Student: The target is the Peroxin/Ferlin domain-containing protein from Candida tenuis.

Target sequence: MEDLFDKQIDPRLSHLPQLSEFFQYVTVSKLLNPAFIQKLNSMFVTNDDGYEYKLELVVENQRGLKIFGIPMFSSNSLIPMLDPSSFQLLNGQNLKVIDNNLNNLPLPDLNWQWHWECWYVLMLNDVDDQGWIYSKINFNSHHWKGKYYFGNFIRRRVWIRLRHRSLSEMSS

Starting minibinder: MLSPFELALLQAMRLKQLGLDDDDKEEIKEFIKKFKKSLRKYADPKEAKKIIKELNEFFGDDDDQ

Computed backbone of the complex, before any changes:
Amino acid sequence: MEDLFDKQIDPRLSHLPQLSEFFQYVTVSKLLNPAFIQKLNSMFVTNDDGYEYKLELVVENQRGLKIFGIPMFSSNSLIPMLDPSSFQLLNGQNLKVIDNNLNNLPLPDLNWQWHWECWYVLMLNDVDDQGWIYSKINFNSHHWKGKYYFGNFIRRRVWIRLRHRSLSEMSS
Amino acid sequence: MLSPFELALLQAMRLKQLGLDDDDKEEIKEFIKKFKKSLRKYADPKEAKKIIKELNEFFGDDDDQ
């Protein structure tokens, strides 16, 4: 068991080896840059053992602050029209997630199944111990840090979940 | 419990009080502009009027109305 799962950030990326290698040196703040991600869409998809695998990535957004070291951030504090939704795709598309519970996010169609039983937080080198990056006040900021500073009123993190579908069932 | 609009007002005011460099000043200007649009469109009219008045008084930019 000394494969990519031993002390790795995401031990379940064996089906996406190019992505697993890429995650060794990329940051979450860079993944959230739309110009950067536009060229990498194929990295999140691969075919293996008669299945197509797709890593789904969802951004969680919150507004708030810390009071006496206690995080008082919430998606309910997001400002309409100005802020993104509680959850969005990497490309910025807002998602409607029932009860703010990612387990309610539907699969794209009936050919897909979740490969992992739950969502995981993407823990790369630039996030805090809960996967958050922080910034001052605007979500379009280019300055995100994995440590809270007084004056940071927004935070975001990335959730990942692997889904798959059988290639043999794609025959119409 | 504060509304998202009341919280946003306090956050903008607090950020200015922390001392701003030129990039921060531009970020705050952009935020205030968009925040006023959100208030006018989505907030209760009495709340929007109150918060816009407080923004104008605190940030000192009175050419908006």

All structures and binding effects here are computational estimates that experiments would have to confirm.

What does D24L do in the first trial?

Tutor: Predicted binding is far weaker. D24, in the binder's second helix, lies against the target's K136 and forms a salt bridge with it. Leucine cannot pair with that positive charge, which probably explains why the variant finds no reliable placement on the target.

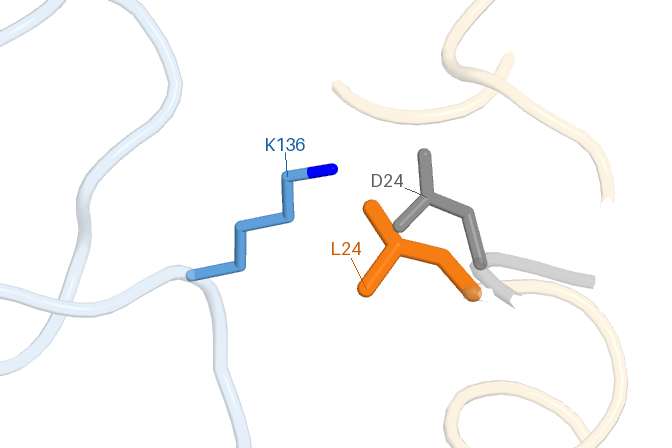
D24L is overlaid on the earlier pose near K136, with the old side chain gray, the new one orange and target residues blue. In every panel, a dashed line is a polar contact in that particular model; the discussion ignores those that don't recur across predictions.

Student: How about Q11L, in the binder's first helix?

Tutor: Predicted affinity falls sharply, and the binding mode becomes uncertain. Q11 rests against the target's R63 and F153 while hydrogen bonding to R63 and the backbone of G64. Leucine offers similar bulk but no amide, so those bonds are likely the important loss.

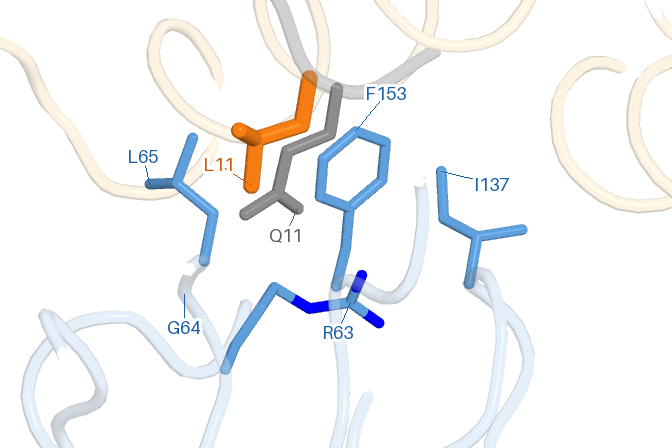
Q11L is shown with target residues R63, G64, L65, I137 and F153.

Student: And L7T, in the same helix?

Tutor: It ranks worse. L7 only grazes the target's G64, L65 and S77, and threonine makes no consistent contact. That light touch may matter, or threonine may suit the helix less well than leucine.

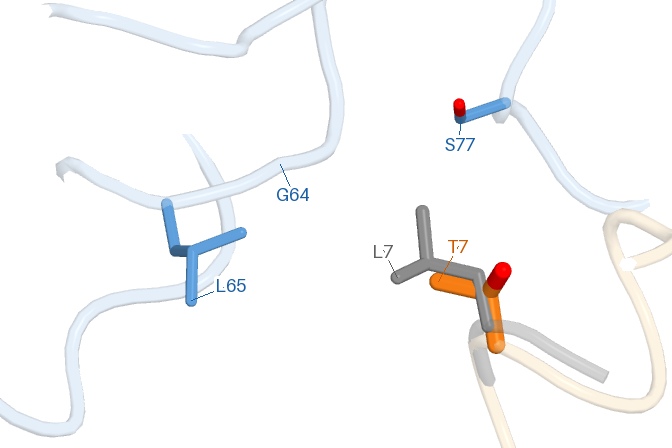
L7T is shown beside the target's G64, L65 and S77.

Student: What happens with L15K?

Tutor: This substitution is expected to hurt badly, leaving no dependable model of the complex. L15, in the first helix, nestles against the target's K136 and I137. Lysine would bring a positive charge beside another lysine and a hydrophobic side chain, plausibly a poor match for both.

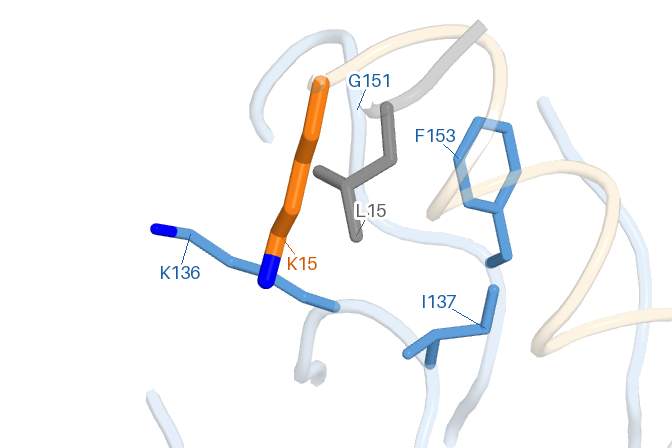
L15K is superimposed on the earlier pose near the target's K136, I137, G151 and F153.

Student: How does E27Y fare, in the second helix?

Tutor: Predicted affinity decreases. E27 sits against the target's I137 and N138, with hydrogen bonds to N138 involving both backbones. Tyrosine adds contact with K136 and bonds to the backbones of I137 and N138, but the bond from the binder's own backbone disappears. That loss, or removing a negative charge near K136, could outweigh the additions.

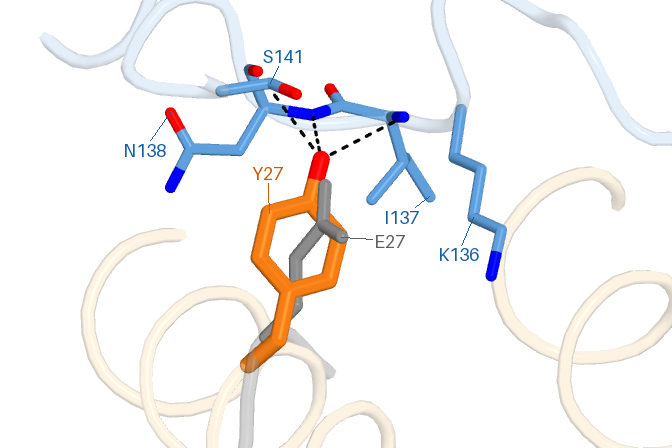
E27Y is shown with the target's K136, I137, N138 and S141.

Student: What about L18K?

Tutor: Predicted binding is much weaker. L18, in the first helix, leans on the target's F150, a natural pairing of hydrophobic groups. With lysine, no convincing arrangement emerges, suggesting that this aromatic patch takes poorly to the charged replacement.

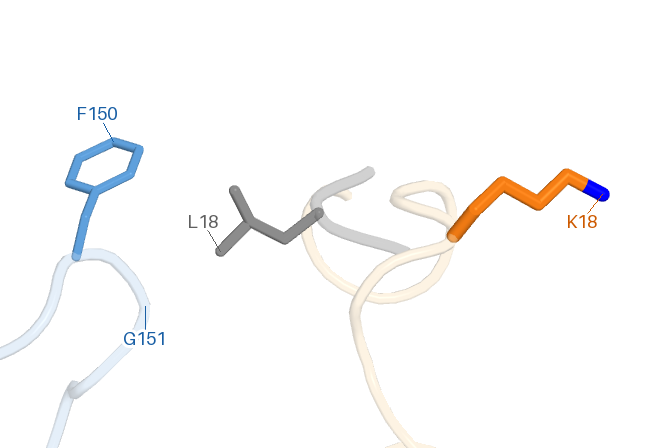
L18K is laid over the earlier pose beside the target's F150 and G151.

Student: What does F31I do?

Tutor: It ranks far worse, with no trustworthy binding geometry. From the second helix, F31 reaches the target's R63, I79, L82, I137 and N138. Isoleucine is also hydrophobic, but its shorter, branched shape probably cannot span that site as a flat ring does.

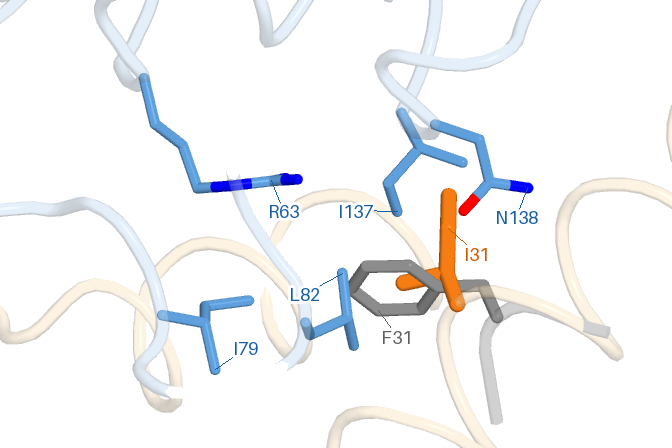
F31I is overlaid on the earlier pose among the target's R63, I79, L82, I137 and N138.

Student: And R14I, in the first helix?

Tutor: Predicted affinity rises, making this the best design so far, and R14I is carried forward. Both arginine and isoleucine contact the target's F150 and F153. Since the partners stay the same, the gain may come from covering those rings with a compact hydrophobic group instead of a flexible, charged one.

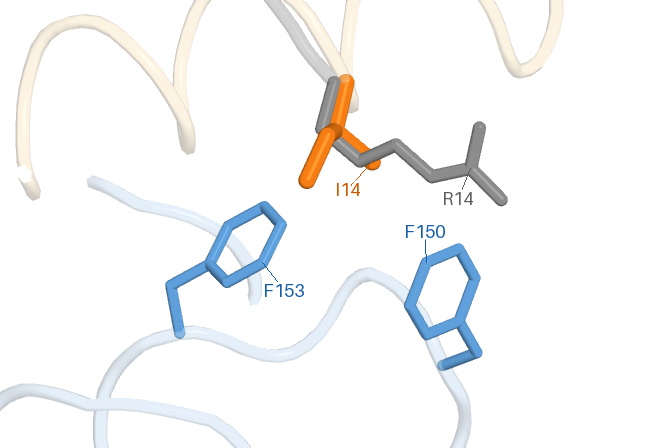
R14I is shown against the target's F150 and F153.

Student: On that background, what does F35Y do?

Tutor: It is expected to hurt. F35, in the second helix, just brushes the target's I79 and L82, whereas tyrosine presses against them more fully. The contacts alone do not explain the decline, though a polar hydroxyl may be costly in such hydrophobic surroundings.

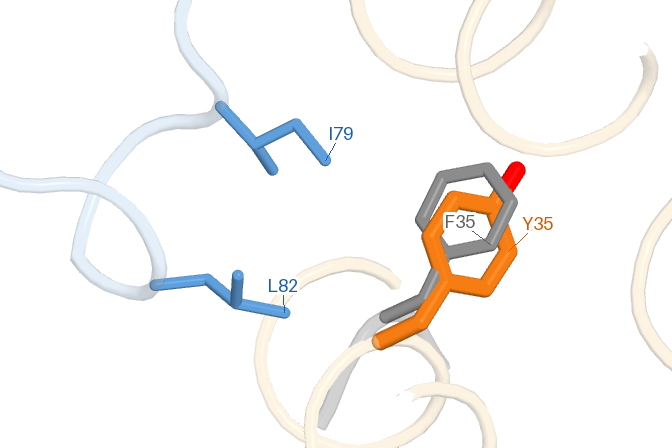
F35Y is shown near the target's I79 and L82.

Student: How does F31M compare with the best design so far?

Tutor: Predicted affinity drops steeply. Methionine is flexible enough to adapt to many sites, yet replacing the ring that touches the target's R63, I79, L82, I137 and N138 again leaves the placement unresolved. Together with F31I, this suggests that the site needs phenylalanine's size and shape as well as its hydrophobicity.

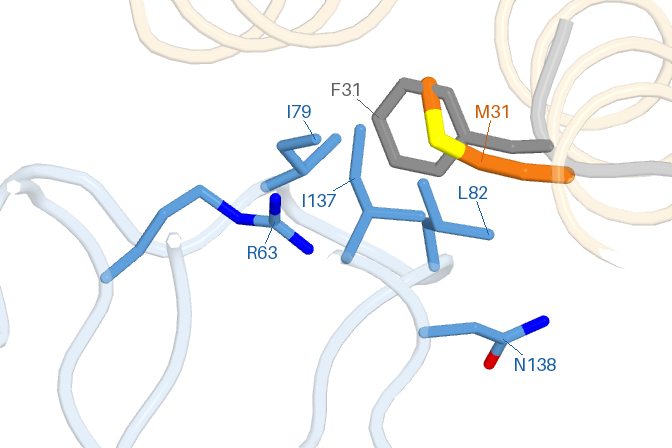
F31M is shown with the target's R63, I79, L82, I137 and N138.

Student: What about K34S, in the second helix?

Tutor: Predicted binding is about the same, so K34 stays. Lysine lies along the target's L82, while the short serine hardly reaches it. That contact apparently contributes little.

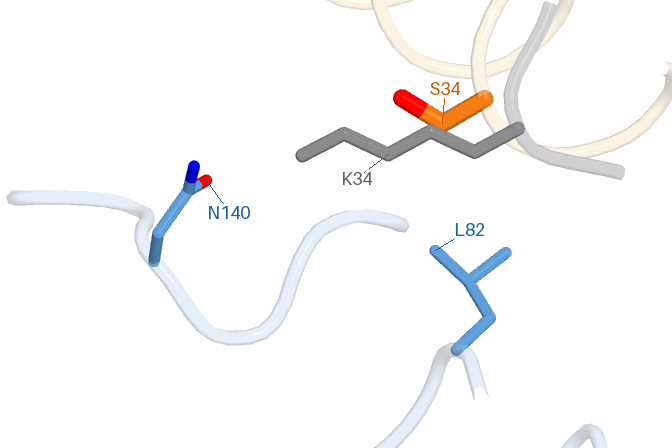
K34S is shown near the target's L82 and N140.

Student: And Y42V, farther along that helix?

Tutor: Predicted affinity decreases greatly. Y42 covers the target's P80 and M81, but valine reaches only M81. Aromatic rings stack well on proline, so uncovering P80 is a likely cause.

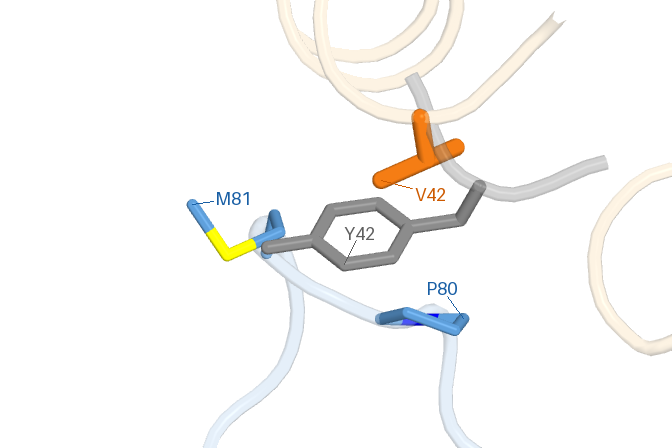
Y42V is shown beside the target's P80 and M81.

Student: What does L15K do now that I14 is present?

Tutor: It ranks worse than the best design so far, though this time a bound arrangement can be examined. K15 keeps leucine's contact with the target's I137, but instead of nestling against K136 it puts a like charge close to it. That supports repulsion as a reason for the losses on both backgrounds.

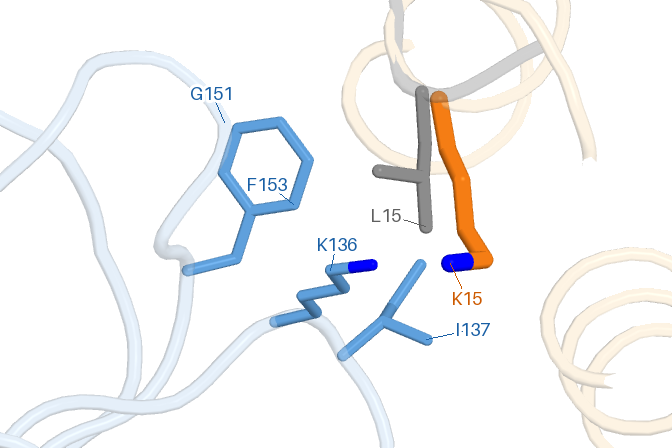
L15K is shown with the target's K136, I137, G151 and F153.

Student: How about L18V?

Tutor: Predicted affinity is essentially unchanged, and L18 is retained. Valine still meets the target's F150, and elsewhere the binder's E30 picks up a hydrogen bond to the target's N140. Set beside L18K, this suggests that hydrophobic character matters more here than exact length.

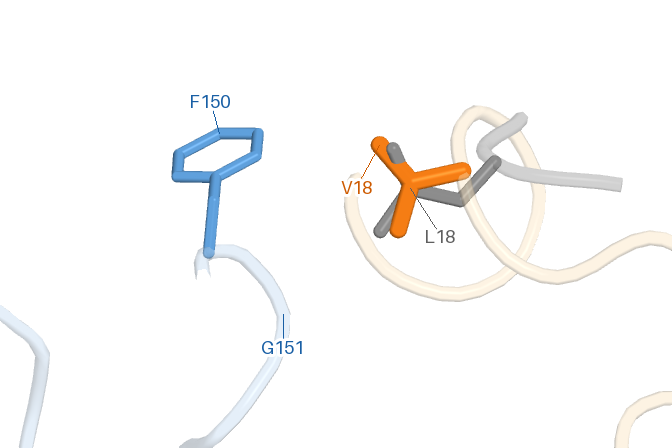
L18V is shown next to the target's F150 and G151.

Student: What happens with K34Q?

Tutor: It ranks about level and is not adopted. Glutamine touches the target's L82 as lysine does. Nearby, the binder's I28 gains contact with the target's I137, while the target's N138 loses its contact with F31 and its bond to E27's backbone. As with serine, position 34 appears to manage without its charge.

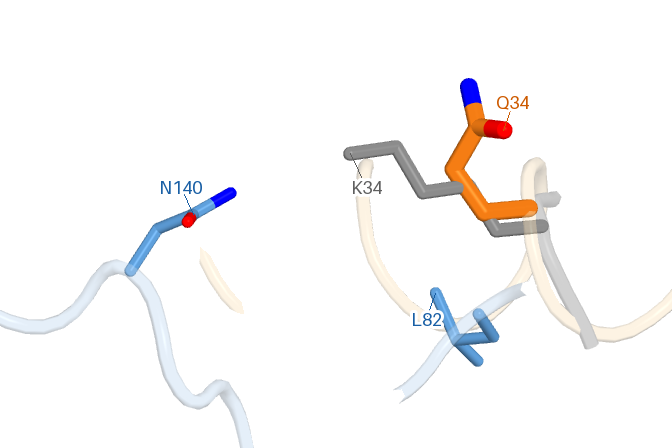
K34Q is shown with the target's L82 and N140.

Student: And P4V, near the start of the first helix?

Tutor: Predicted binding is stronger, so P4V joins R14I in the best design so far. Proline touches the target's S77. Valine keeps that contact and also reaches I79, and this added hydrophobic contact probably accounts for the gain.

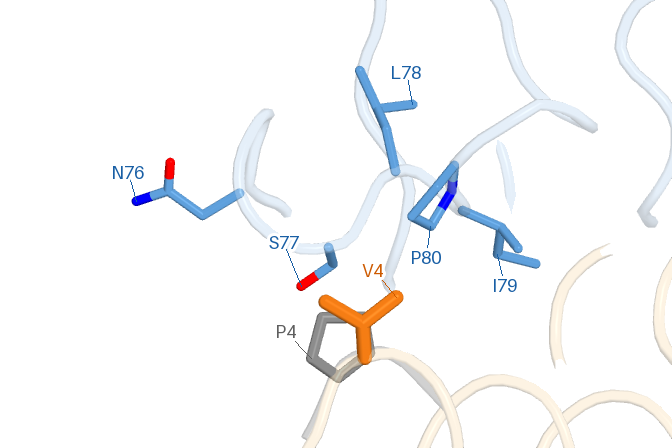
P4V is shown along the target's N76, S77, L78, I79 and P80.

Student: What does D23E do on that design?

Tutor: Predicted affinity holds roughly steady, so D23 remains. In the second helix, aspartate has no lasting contact with the target, while the longer glutamate hydrogen bonds to the target's H143. The new bond may merely replace similar bonds to water.

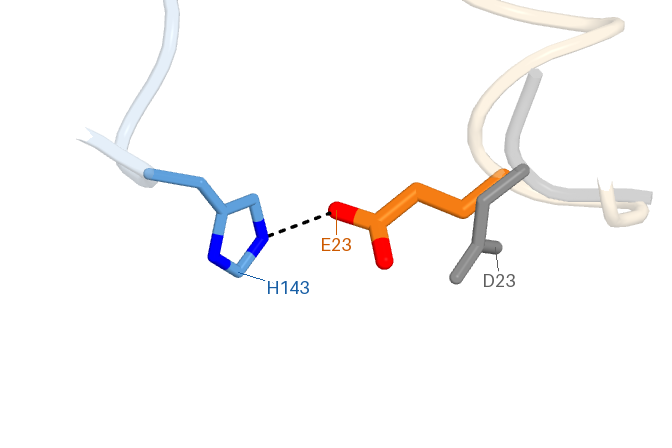
D23E is shown near the target's H143.

Student: How does Q11V fare?

Tutor: It is expected to hurt severely, with no well-defined complex. Valine cannot make glutamine's hydrogen bonds to the target's R63 and G64, and it has less reach toward F153. Since leucine also does badly, the polar amide looks like the feature this position needs.

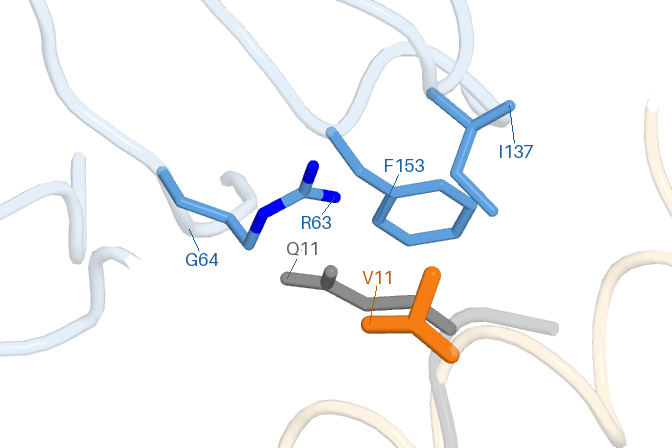
Q11V is shown with the target's R63, G64, I137 and F153.

Student: Which design is best overall?

Tutor: The one carrying P4V+R14I. It ranks far better than the start, and its interface is predicted with confidence.

Final sequence: MLSVFELALLQAMILKQLGLDDDDKEEIKEFIKKFKKSLRKYADPKEAKKIIKELNEFFGDDDDQ

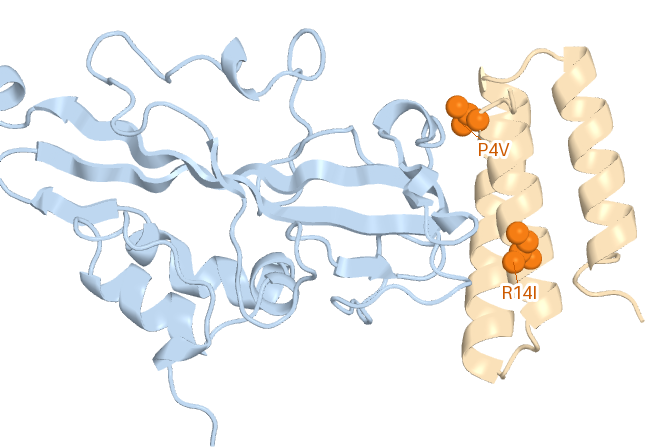
The final complex shows the target in pale blue, the binder in pale orange and the side chains that differ from the start as orange spheres.

Student: So what does this target want from a binder?

Tutor: The predictions favor hydrophobic coverage with precisely placed polar groups. On the binder's first helix, that means Q11 bonding to the target's R63 and G64, V4 reaching I79, L15 against K136 and I137, and I14 with leucine or valine at 18 over the aromatic patch formed by F150 and F153. Leucine is also preferred to threonine at 7.

On the second helix, they favor D24 pairing with the target's K136, E27 beside N138, F31 spanning the site between I79 and I137, and Y42 covering P80 and M81. Binder positions 23 and 34 tolerate the substitutions tried.

They disfavor lysine at 15 or 18, aliphatic replacements for Q11 or D24, and losing the rings at 31 or 42. Tyrosine at 27 or 35 is also best avoided, since its added contact comes with weaker predicted binding.